The site considered here, on a DUF4174 domain-containing protein from an unclassified Congregibacter, places helical leucines beside asparagines, an arginine and a loop aspartate. A nanobody binding there must cover hydrocarbon while accommodating polar groups and opposite charges close by. All structures and binding outcomes below are computed, not measured.

Target: MKKFLFALLSICVAATVSAQNSDLLTDLHELRWEYRILVVNEPEAPQELIVRLQDNAEALNERRLAWFMISGNELRSNYVGPVANELRNNILLRLDPAVNDVILMGLDGGVKARGDEIDLEALYGTIDAMPMRRSELRK

Starting nanobody: QVQLQESGGGLVQPGGSLRLSCAASGSTISIYPVGWYRQAPGKQRELVAAITISGRTIYADSVKGRFTISRDNAKNTVYLQMNSLKPEDTAVYYCTAVDLRTQTDYWGQGTQVTVSS

Structure prediction before any mutation:
């Protein structure tokens, strides 16, 4: 991995990755080191889930958790920045989630947990055990 | 590490067809999600079609019904069949594979598709 960054340095005098609409989020890997990520694919009751996530916004935001829920052709999120139309398809390509998949990604972009149901208490426990989260709590 | 080589691009008239190939070496293509991206001059690169490890196919709205992605594991190759081509499809087409363990993207060098009357 890495390598993308180092390859740009090695070859890329032409590291002119197009910055057109560079404010748009096109892929979740762009959130590395800023957010932990929860992806929920095709949940059985998406509106009830959104209400639960919204009711827990303070705890989720304090953990820097950005959630993304795919339901049909729709993508919903607590991410407040602008989102490209391609984001949903890029999520599906990278994660290949099954129906009802719940996927937690850490700050490094790695998948840390996967399940078929959201348990917010278990989610908080998983995040709070991560080394970078424990470092944040000592600040 | 997987290496990807695209082929099958060229010049074609509107309404014509092309089949792009993405041949993989160094690893087995079926363990990666594979995407076809395209980039036209002055535009952002966009995902056109993808096939996941489980075989789910994904298409941009602009190509649904005209393009078909497929994977041939025996030939270690992913194809993009492009039918009913339009001038707006003119771009460099890139094949990508994603290593899900590391989230590393592997890219081919690209193949030019030009649709011109």
């Amino acid at each position: 991995m890495k390598k993308f960054l180092f390859a740009l340095l090695s070859i890329c005098v032409a590291a002119t990755v197009s910055a057109q609409n560079s404010d748009l989020l096109t892929d979740l890997h762009e959130l590395r080191w800023e957010y932990r990520i929860l992806v929920v694919n095709e949940p059985e009751a998406p509106q009830e889930l959104i209400v639960r996530l919204q009711d827990n916004a303070e705890a989720l935001n304090e953990r820097r958790l950005a959630w993304f829920m795919i339901s049909g052709n729709e993508l919903r999120s607590n991410y407040v920045g602008p989102v490209a139309n391609e984001l949903r398809n890029n999520i599906l390509l990278r994660l290949d989630p099954a129906v009802n998949d719940v996927i937690l990604m850490g700050l490094d972009g790695g998948v840390k947990a996967r399940g078929d149901e959201i348990d917010l208490e278990a989610l908080y426990g998983t995040i709070d055990a991560m080394p970078m989260r424990r470092s944040e709590l000592r600040k | 590490q997987v290496q990807l080589q695209e082929s099958g691009g060229g010049l074609v008239q509107p309404g014509g067809s092309l089949r792009l190939s993405c041949a993989a070496s160094g690893s087995t293509i079926s363990i990666y999600p594979v995407g076809w991206y395209r980039q036209a001059p002055g535009k952002q690169r966009e995902l056109v079609a993808a096939i996941t490890i489980s075989g789910r196919t994904i298409y941009a709205d602009s190509v649904k019904g005209r393009f078909t992605i497929s994977r041939d594991n025996a030939k270690n190759t992913v194809y993009l069949q492009m039918n009913s081509l339009k001038p707006e499809d003119t771009a460099v087409y890139y094949c990508t594979a994603v290593d899900l363990r590391t989230q590393t993207d592997y890219w081919g060098q690209g193949t030019q598709v030009t649709v011109s009357s």

Numbering is sequential along each chain rather than by an antibody scheme. Initially, binder P33, L47, A50 and I58 surround target L93, CDR2 hydrogen-bonds to target D96, and CDR3 meets target R94. Each candidate is made from and compared with the template, the best design so far.

## Candidate 1

The predicted effect of I53S/V98I is positive. In CDR2, I53 only grazes target D96, whereas serine hydrogen-bonds to it. In CDR3, V98 hardly reaches target R94, whereas the larger isoleucine rests against both L93 and R94. Binder L47 also gains contact with target N90. Either substitution could account for the improvement, and both enter the template.

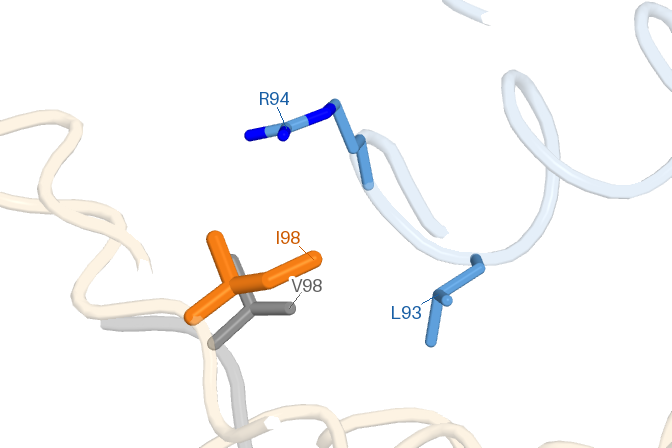
V98I beside target L93 and R94, with the old side chain gray, the new one orange and target residues blue. Dashes in these pictures mark polar contacts in a single prediction; a bond that most other predictions lack is treated as absent in the text.

## Candidate 2

G35F is disfavored by the calculation. The CDR1 glycine lies at the edge of contact with target L93, and the phenylalanine variant yields no reliable pose. There may be too little room for a ring, but that remains an inference. The template keeps G35.

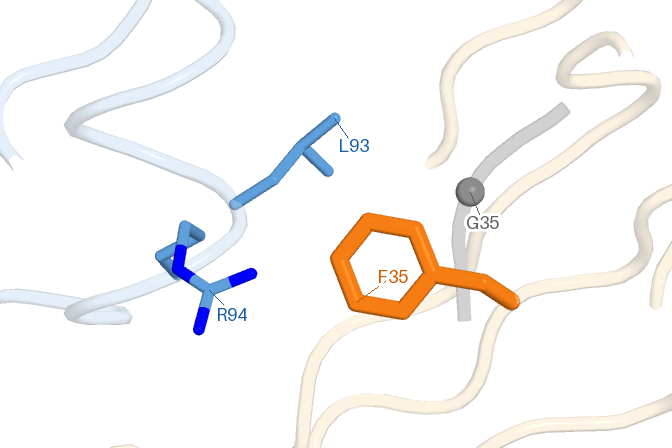
G35F with target L93 and R94.

## Candidate 3

For L100K, the predicted effect is strongly positive. The CDR3 leucine lies against target R94, while the lysine sits near target R114, a like charge that cannot explain the gain. Changes nearby offer a better clue: binder R101 forms a backbone-to-backbone hydrogen bond with target V111, and binder Q103 reaches target M105. The loop may therefore be better seated. K100 is carried forward.

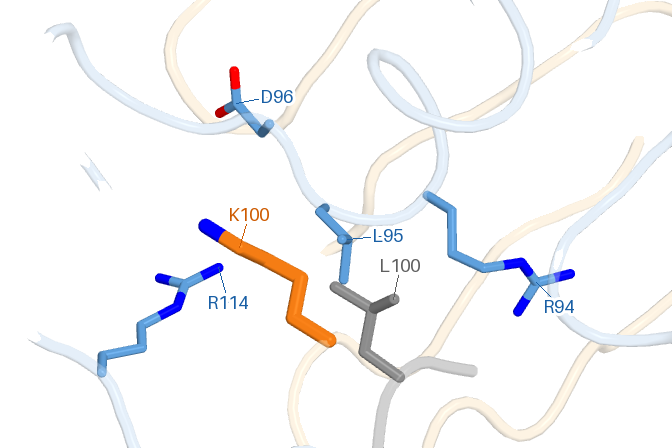
L100K among target R94, L95, D96 and R114.

## Candidate 4

R101Y leaves the prediction essentially unchanged. Both CDR3 residues make the same main-chain hydrogen bond to target V111, which presumably explains why the side chain matters little. R101 stays.

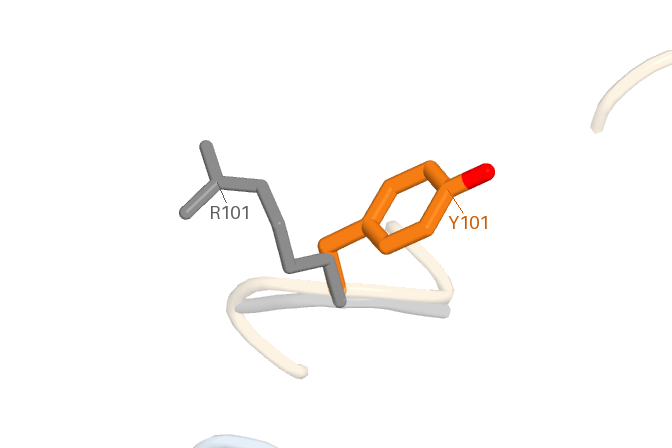
R101Y, with no target residue close enough to be drawn.

## Candidate 5

The calculation strongly disfavors R56W. In CDR2, R56 forms a salt bridge with target D96 and hydrogen-bonds to the backbone of target P97. Tryptophan makes no stable target contact, probably because a rigid, neutral ring cannot replace a flexible cation at this acidic loop. Binder K100 moves away from target R114, without apparent compensation. R56 is retained.

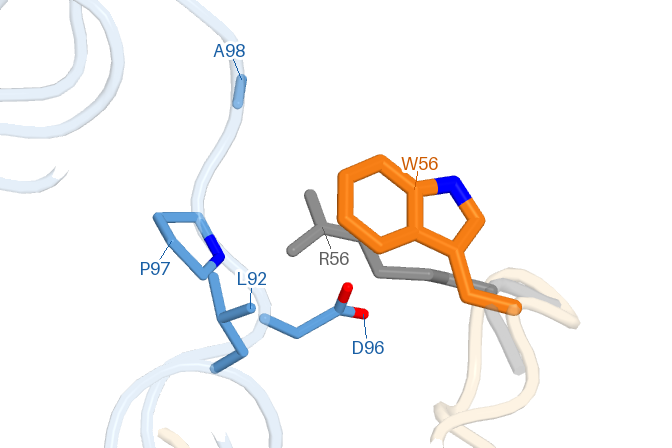
R56W near target L92, D96, P97 and A98.

## Candidate 6

I58G has a positive predicted effect. The CDR2 isoleucine contacts target N89, L92 and L93, while glycine merely brushes R88, N89 and L92. The pose shifts, bringing binder P33 against target D96, T52 against target L92, and S53 into a backbone hydrogen bond with D96. Binder Y37 and T52 lose hydrogen bonds to target N90 and D96, respectively, and A50 leaves target L93. Removing bulk may permit a better overall fit despite these losses. G58 joins the template.

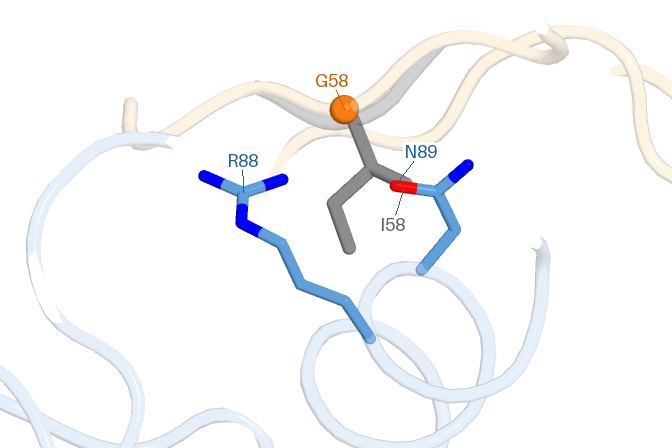
I58G near target R88 and N89, with the old binder laid onto the new pose.

## Candidate 7

The predicted effect of G35P/Y59H is strongly negative. In the template, G35 in CDR1 skims target L93, and Y59 in CDR2 makes a backbone hydrogen bond to target N89. The variant cannot be placed with confidence. Proline could distort the strand at position 35, but its effect cannot be separated from that of histidine. Neither is adopted.

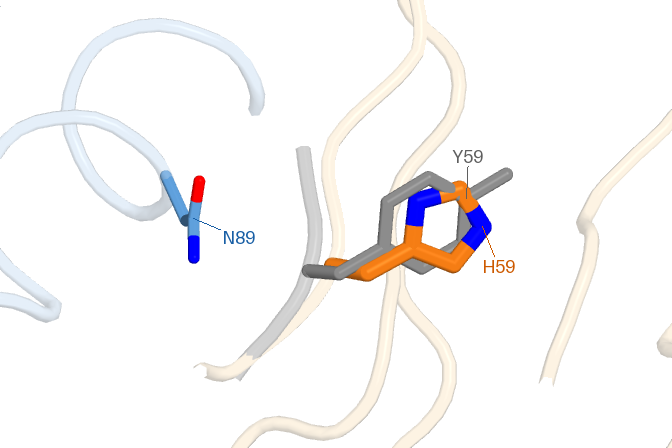
Y59H beside target N89, with the variant laid onto the earlier design's pose.

## Candidate 8

P33G is favored by the calculation. The CDR1 proline contacts target L93 and D96, whereas glycine only just reaches L93. The pose shifts again: binder A50 returns to target L93, and T52 regains its contact and hydrogen bond with D96. Binder Y37 leaves L93, S53 loses its backbone bond to D96, and R56 loses a salt bridge with target E42. The vacated space plausibly lets CDR2 settle more favorably. The template now includes G33.

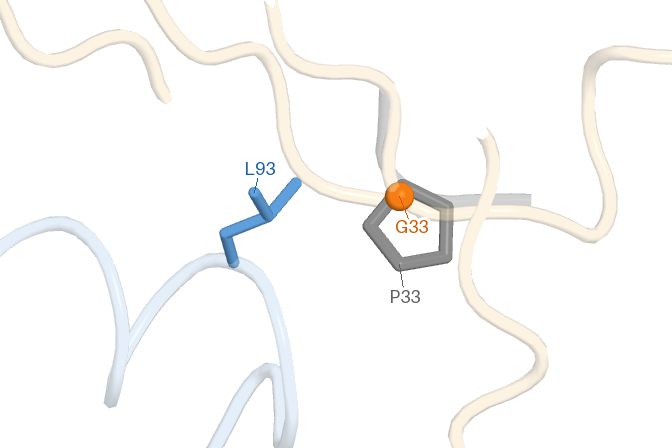
P33G beside target L93, with the old binder laid onto the new pose.

## Candidate 9

With V34L, the predicted effect is neutral. Either CDR1 residue has only marginal contact with target L93. This side chain probably faces the nanobody core, where a conservative hydrophobic exchange is tolerated. V34 remains.

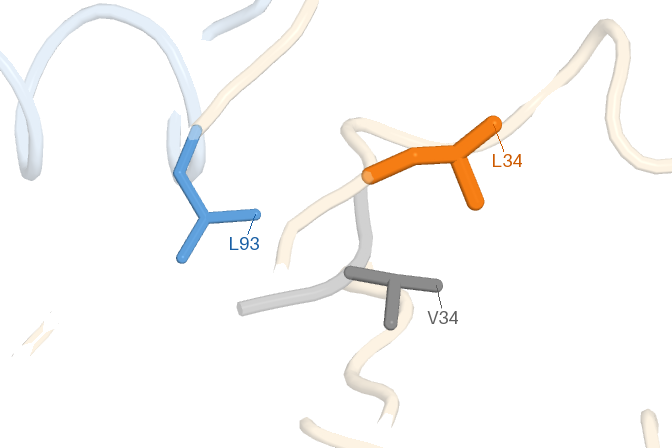
V34L with target L93.

## Candidate 10

K100V/Q103N, both in CDR3, is disfavored by the calculation. In the current template, K100 lies along target L95 and forms a salt bridge with D96. Valine contacts target R94, L95 and D96 and makes a backbone hydrogen bond to R114, but has no charge to pair. Q103 hydrogen-bonds to both the backbone and side chain of target R94 and touches R94, M105 and G109. The shorter asparagine keeps the R94 side-chain bond and the M105 contact, but bonds to the backbone of G109 instead of R94.

Binder T52 and S53 also lose hydrogen bonds to target D96. Elsewhere, binder D105 bonds to target H29, and R56 reaches target L92 while nearing the like-charged R88. Weaker engagement of D96 may explain the decline, though neither substitution is isolated. Both are discarded.

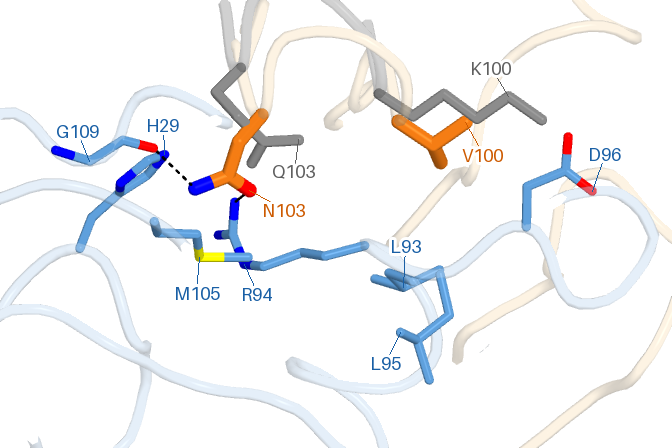
K100V/Q103N with target H29, R94, L95, D96, M105 and G109.

## Candidate 11

D105E makes no appreciable difference to the prediction. Both CDR3 acids form a salt bridge with target R94 and sit near the like-charged target D27. Glutamate adds a hydrogen bond to target H29, while binder Q103 loses contact with target G109. The preserved charge pair seems to matter more than side-chain length. The template keeps D105.

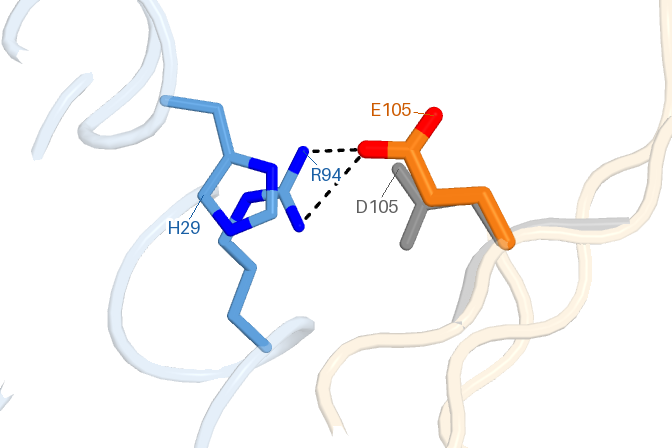
D105E near target H29 and R94, with the old binder laid onto the new pose.

## Candidate 12

For G33I, the predicted effect is strongly negative. Where glycine grazes target L93, isoleucine presses against target R94, and the pose shifts. Framework L47 loses target N89 and L93, and binder T52 trades target L92 for L93. Together with the proline comparison, this suggests that bulk at position 33 hinders seating on the helix. G33 stays.

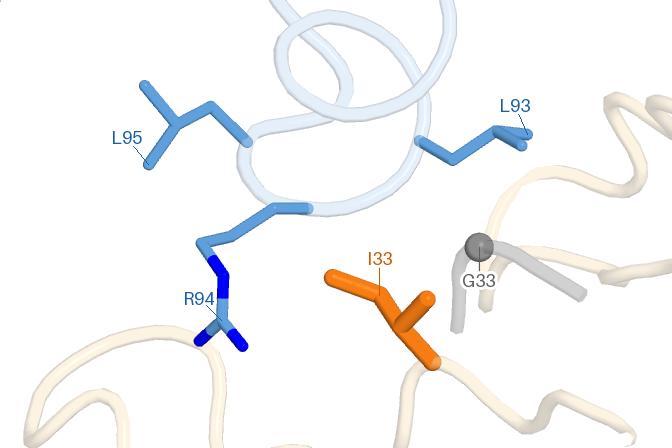
G33I against target L93, R94 and L95.

## Candidate 13

The calculation is indifferent to S53P. Proline replaces the CDR2 serine's hydrogen bond to target D96 with nonpolar contact, and binder Y37 regains target L93. That hydrogen bond thus appears dispensable, perhaps because neighboring residues also engage D96. S53 is kept.

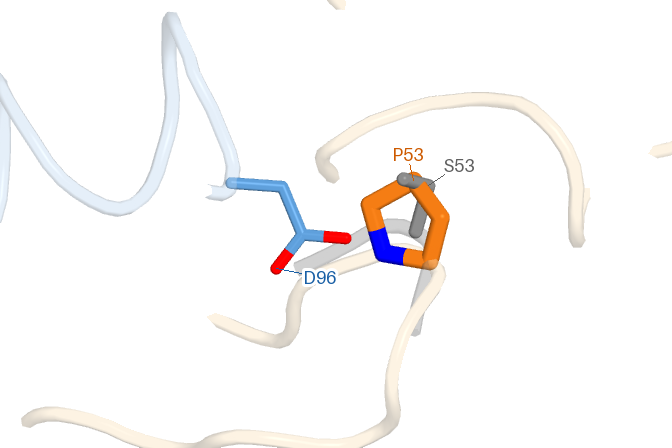
S53P beside target D96.

## Candidate 14

I98Q is strongly disfavored by the calculation. Both CDR3 side chains contact target L93 and R94. Binder T52 loses target L92, while binder Q44 and Q103 gain target N21 and V111, respectively. These changes explain little, but burying an amide against leucine and the hydrocarbon stem of arginine is likely to be costly. The template retains I98.

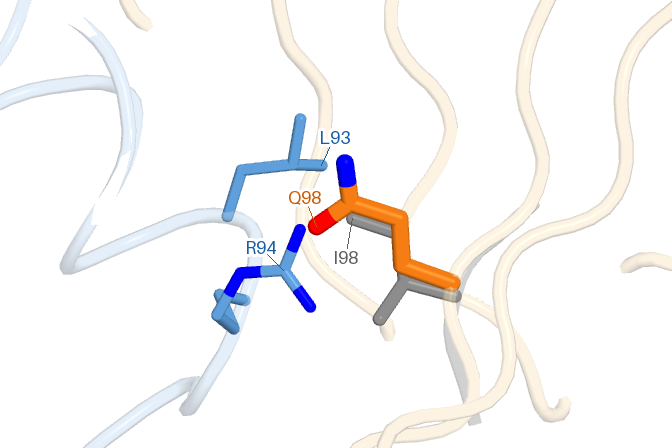
I98Q against target L93 and R94.

## Candidate 15

T52W has a strongly negative predicted effect. The CDR2 threonine touches target L92 and D96 and hydrogen-bonds to D96, suiting a spot where nonpolar and charged surfaces meet. Tryptophan gives no dependable pose, so crowding and loss of the hydroxyl are only possible explanations. T52 remains.

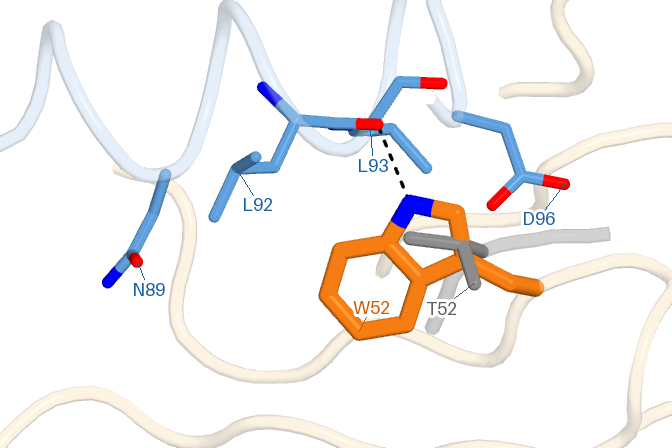
T52W among target N89, L92, L93 and D96.

## Candidate 16

The calculation weighs heavily against Q103L. Leucine still touches target R94 and bonds to it through the binder backbone, but lacks glutamine's side-chain hydrogen bonds and its contacts with target M105 and G109. Binder D105 moves away from target D27, evidently too little to compensate. This CDR3 position appears to need a polar tip with sufficient reach. Q103 is retained.

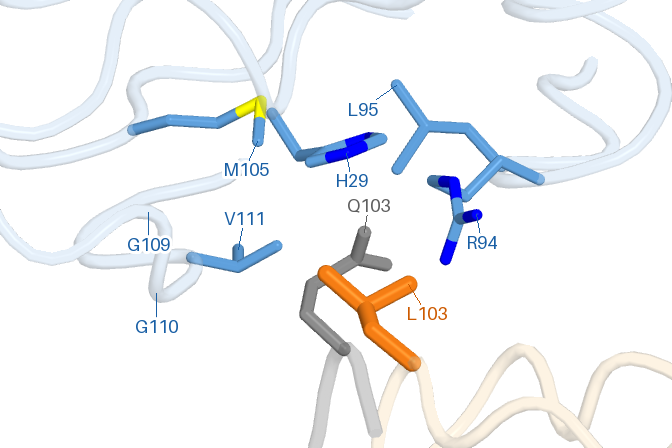
Q103L with target H29, R94, M105, G109 and V111.

## Candidate 17

The predicted effect of V34K is negative. Lysine, like valine, scarcely contacts target L93, yet binder T52 and S54 lose their hydrogen bonds to target D96. Binder Y32 and S53 gain contact and a backbone bond, respectively, with D96, and L47 reaches target E86. Since leucine is tolerated here, a charge facing the core may be disturbing the adjacent loops. The template is unchanged.

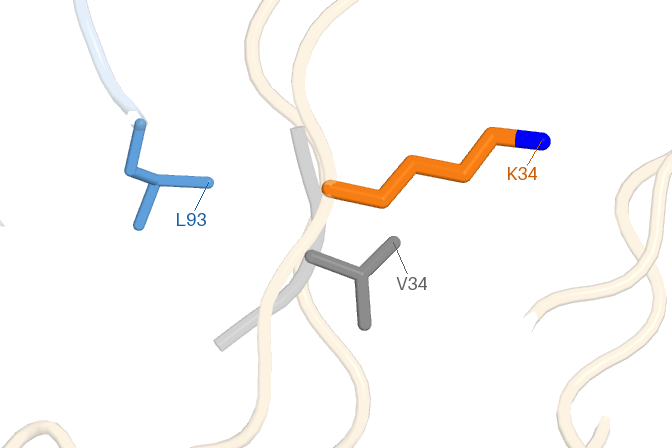
V34K with target L93.

## Final design and site requirements

The best design is candidate 8, which carries P33G/I53S/I58G/V98I/L100K. The calculation strongly favors it over the starting nanobody and models its interface with confidence.

Final nanobody: QVQLQESGGGLVQPGGSLRLSCAASGSTISIYGVGWYRQAPGKQRELVAAITSSGRTGYADSVKGRFTISRDNAKNTVYLQMNSLKPEDTAVYYCTAIDKRTQTDYWGQGTQVTVSS

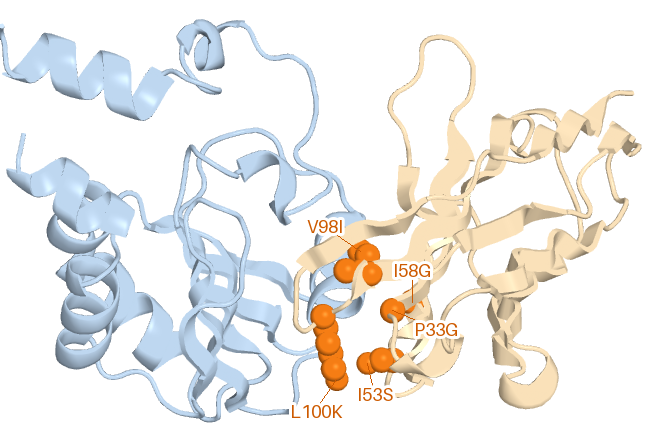
The final complex, with the target pale blue, the binder pale orange and side chains that differ from the start as orange spheres.

The predictions favor hydrophobic cover for target L93, supplied by binder L47, A50 and I98, with glycines at binder positions 33 and 58 apparently leaving room for the helix. At target D96, they favor small hydroxyl-bearing residues, binder T52 and S54, supported by the positive charges of R56 and K100. Target R94 is well served by nonpolar contact from binder I98, the amide of Q103 and an acid of either length at position 105. Binder positions 53 and 101 show some latitude.

The predictions disfavor bulk at binder positions 33, 35 and 52, although the poses behind the last two are uncertain. They also disfavor a charge at 34, an amide at 98, and hydrophobic replacements for the polar side chains of R56 and Q103.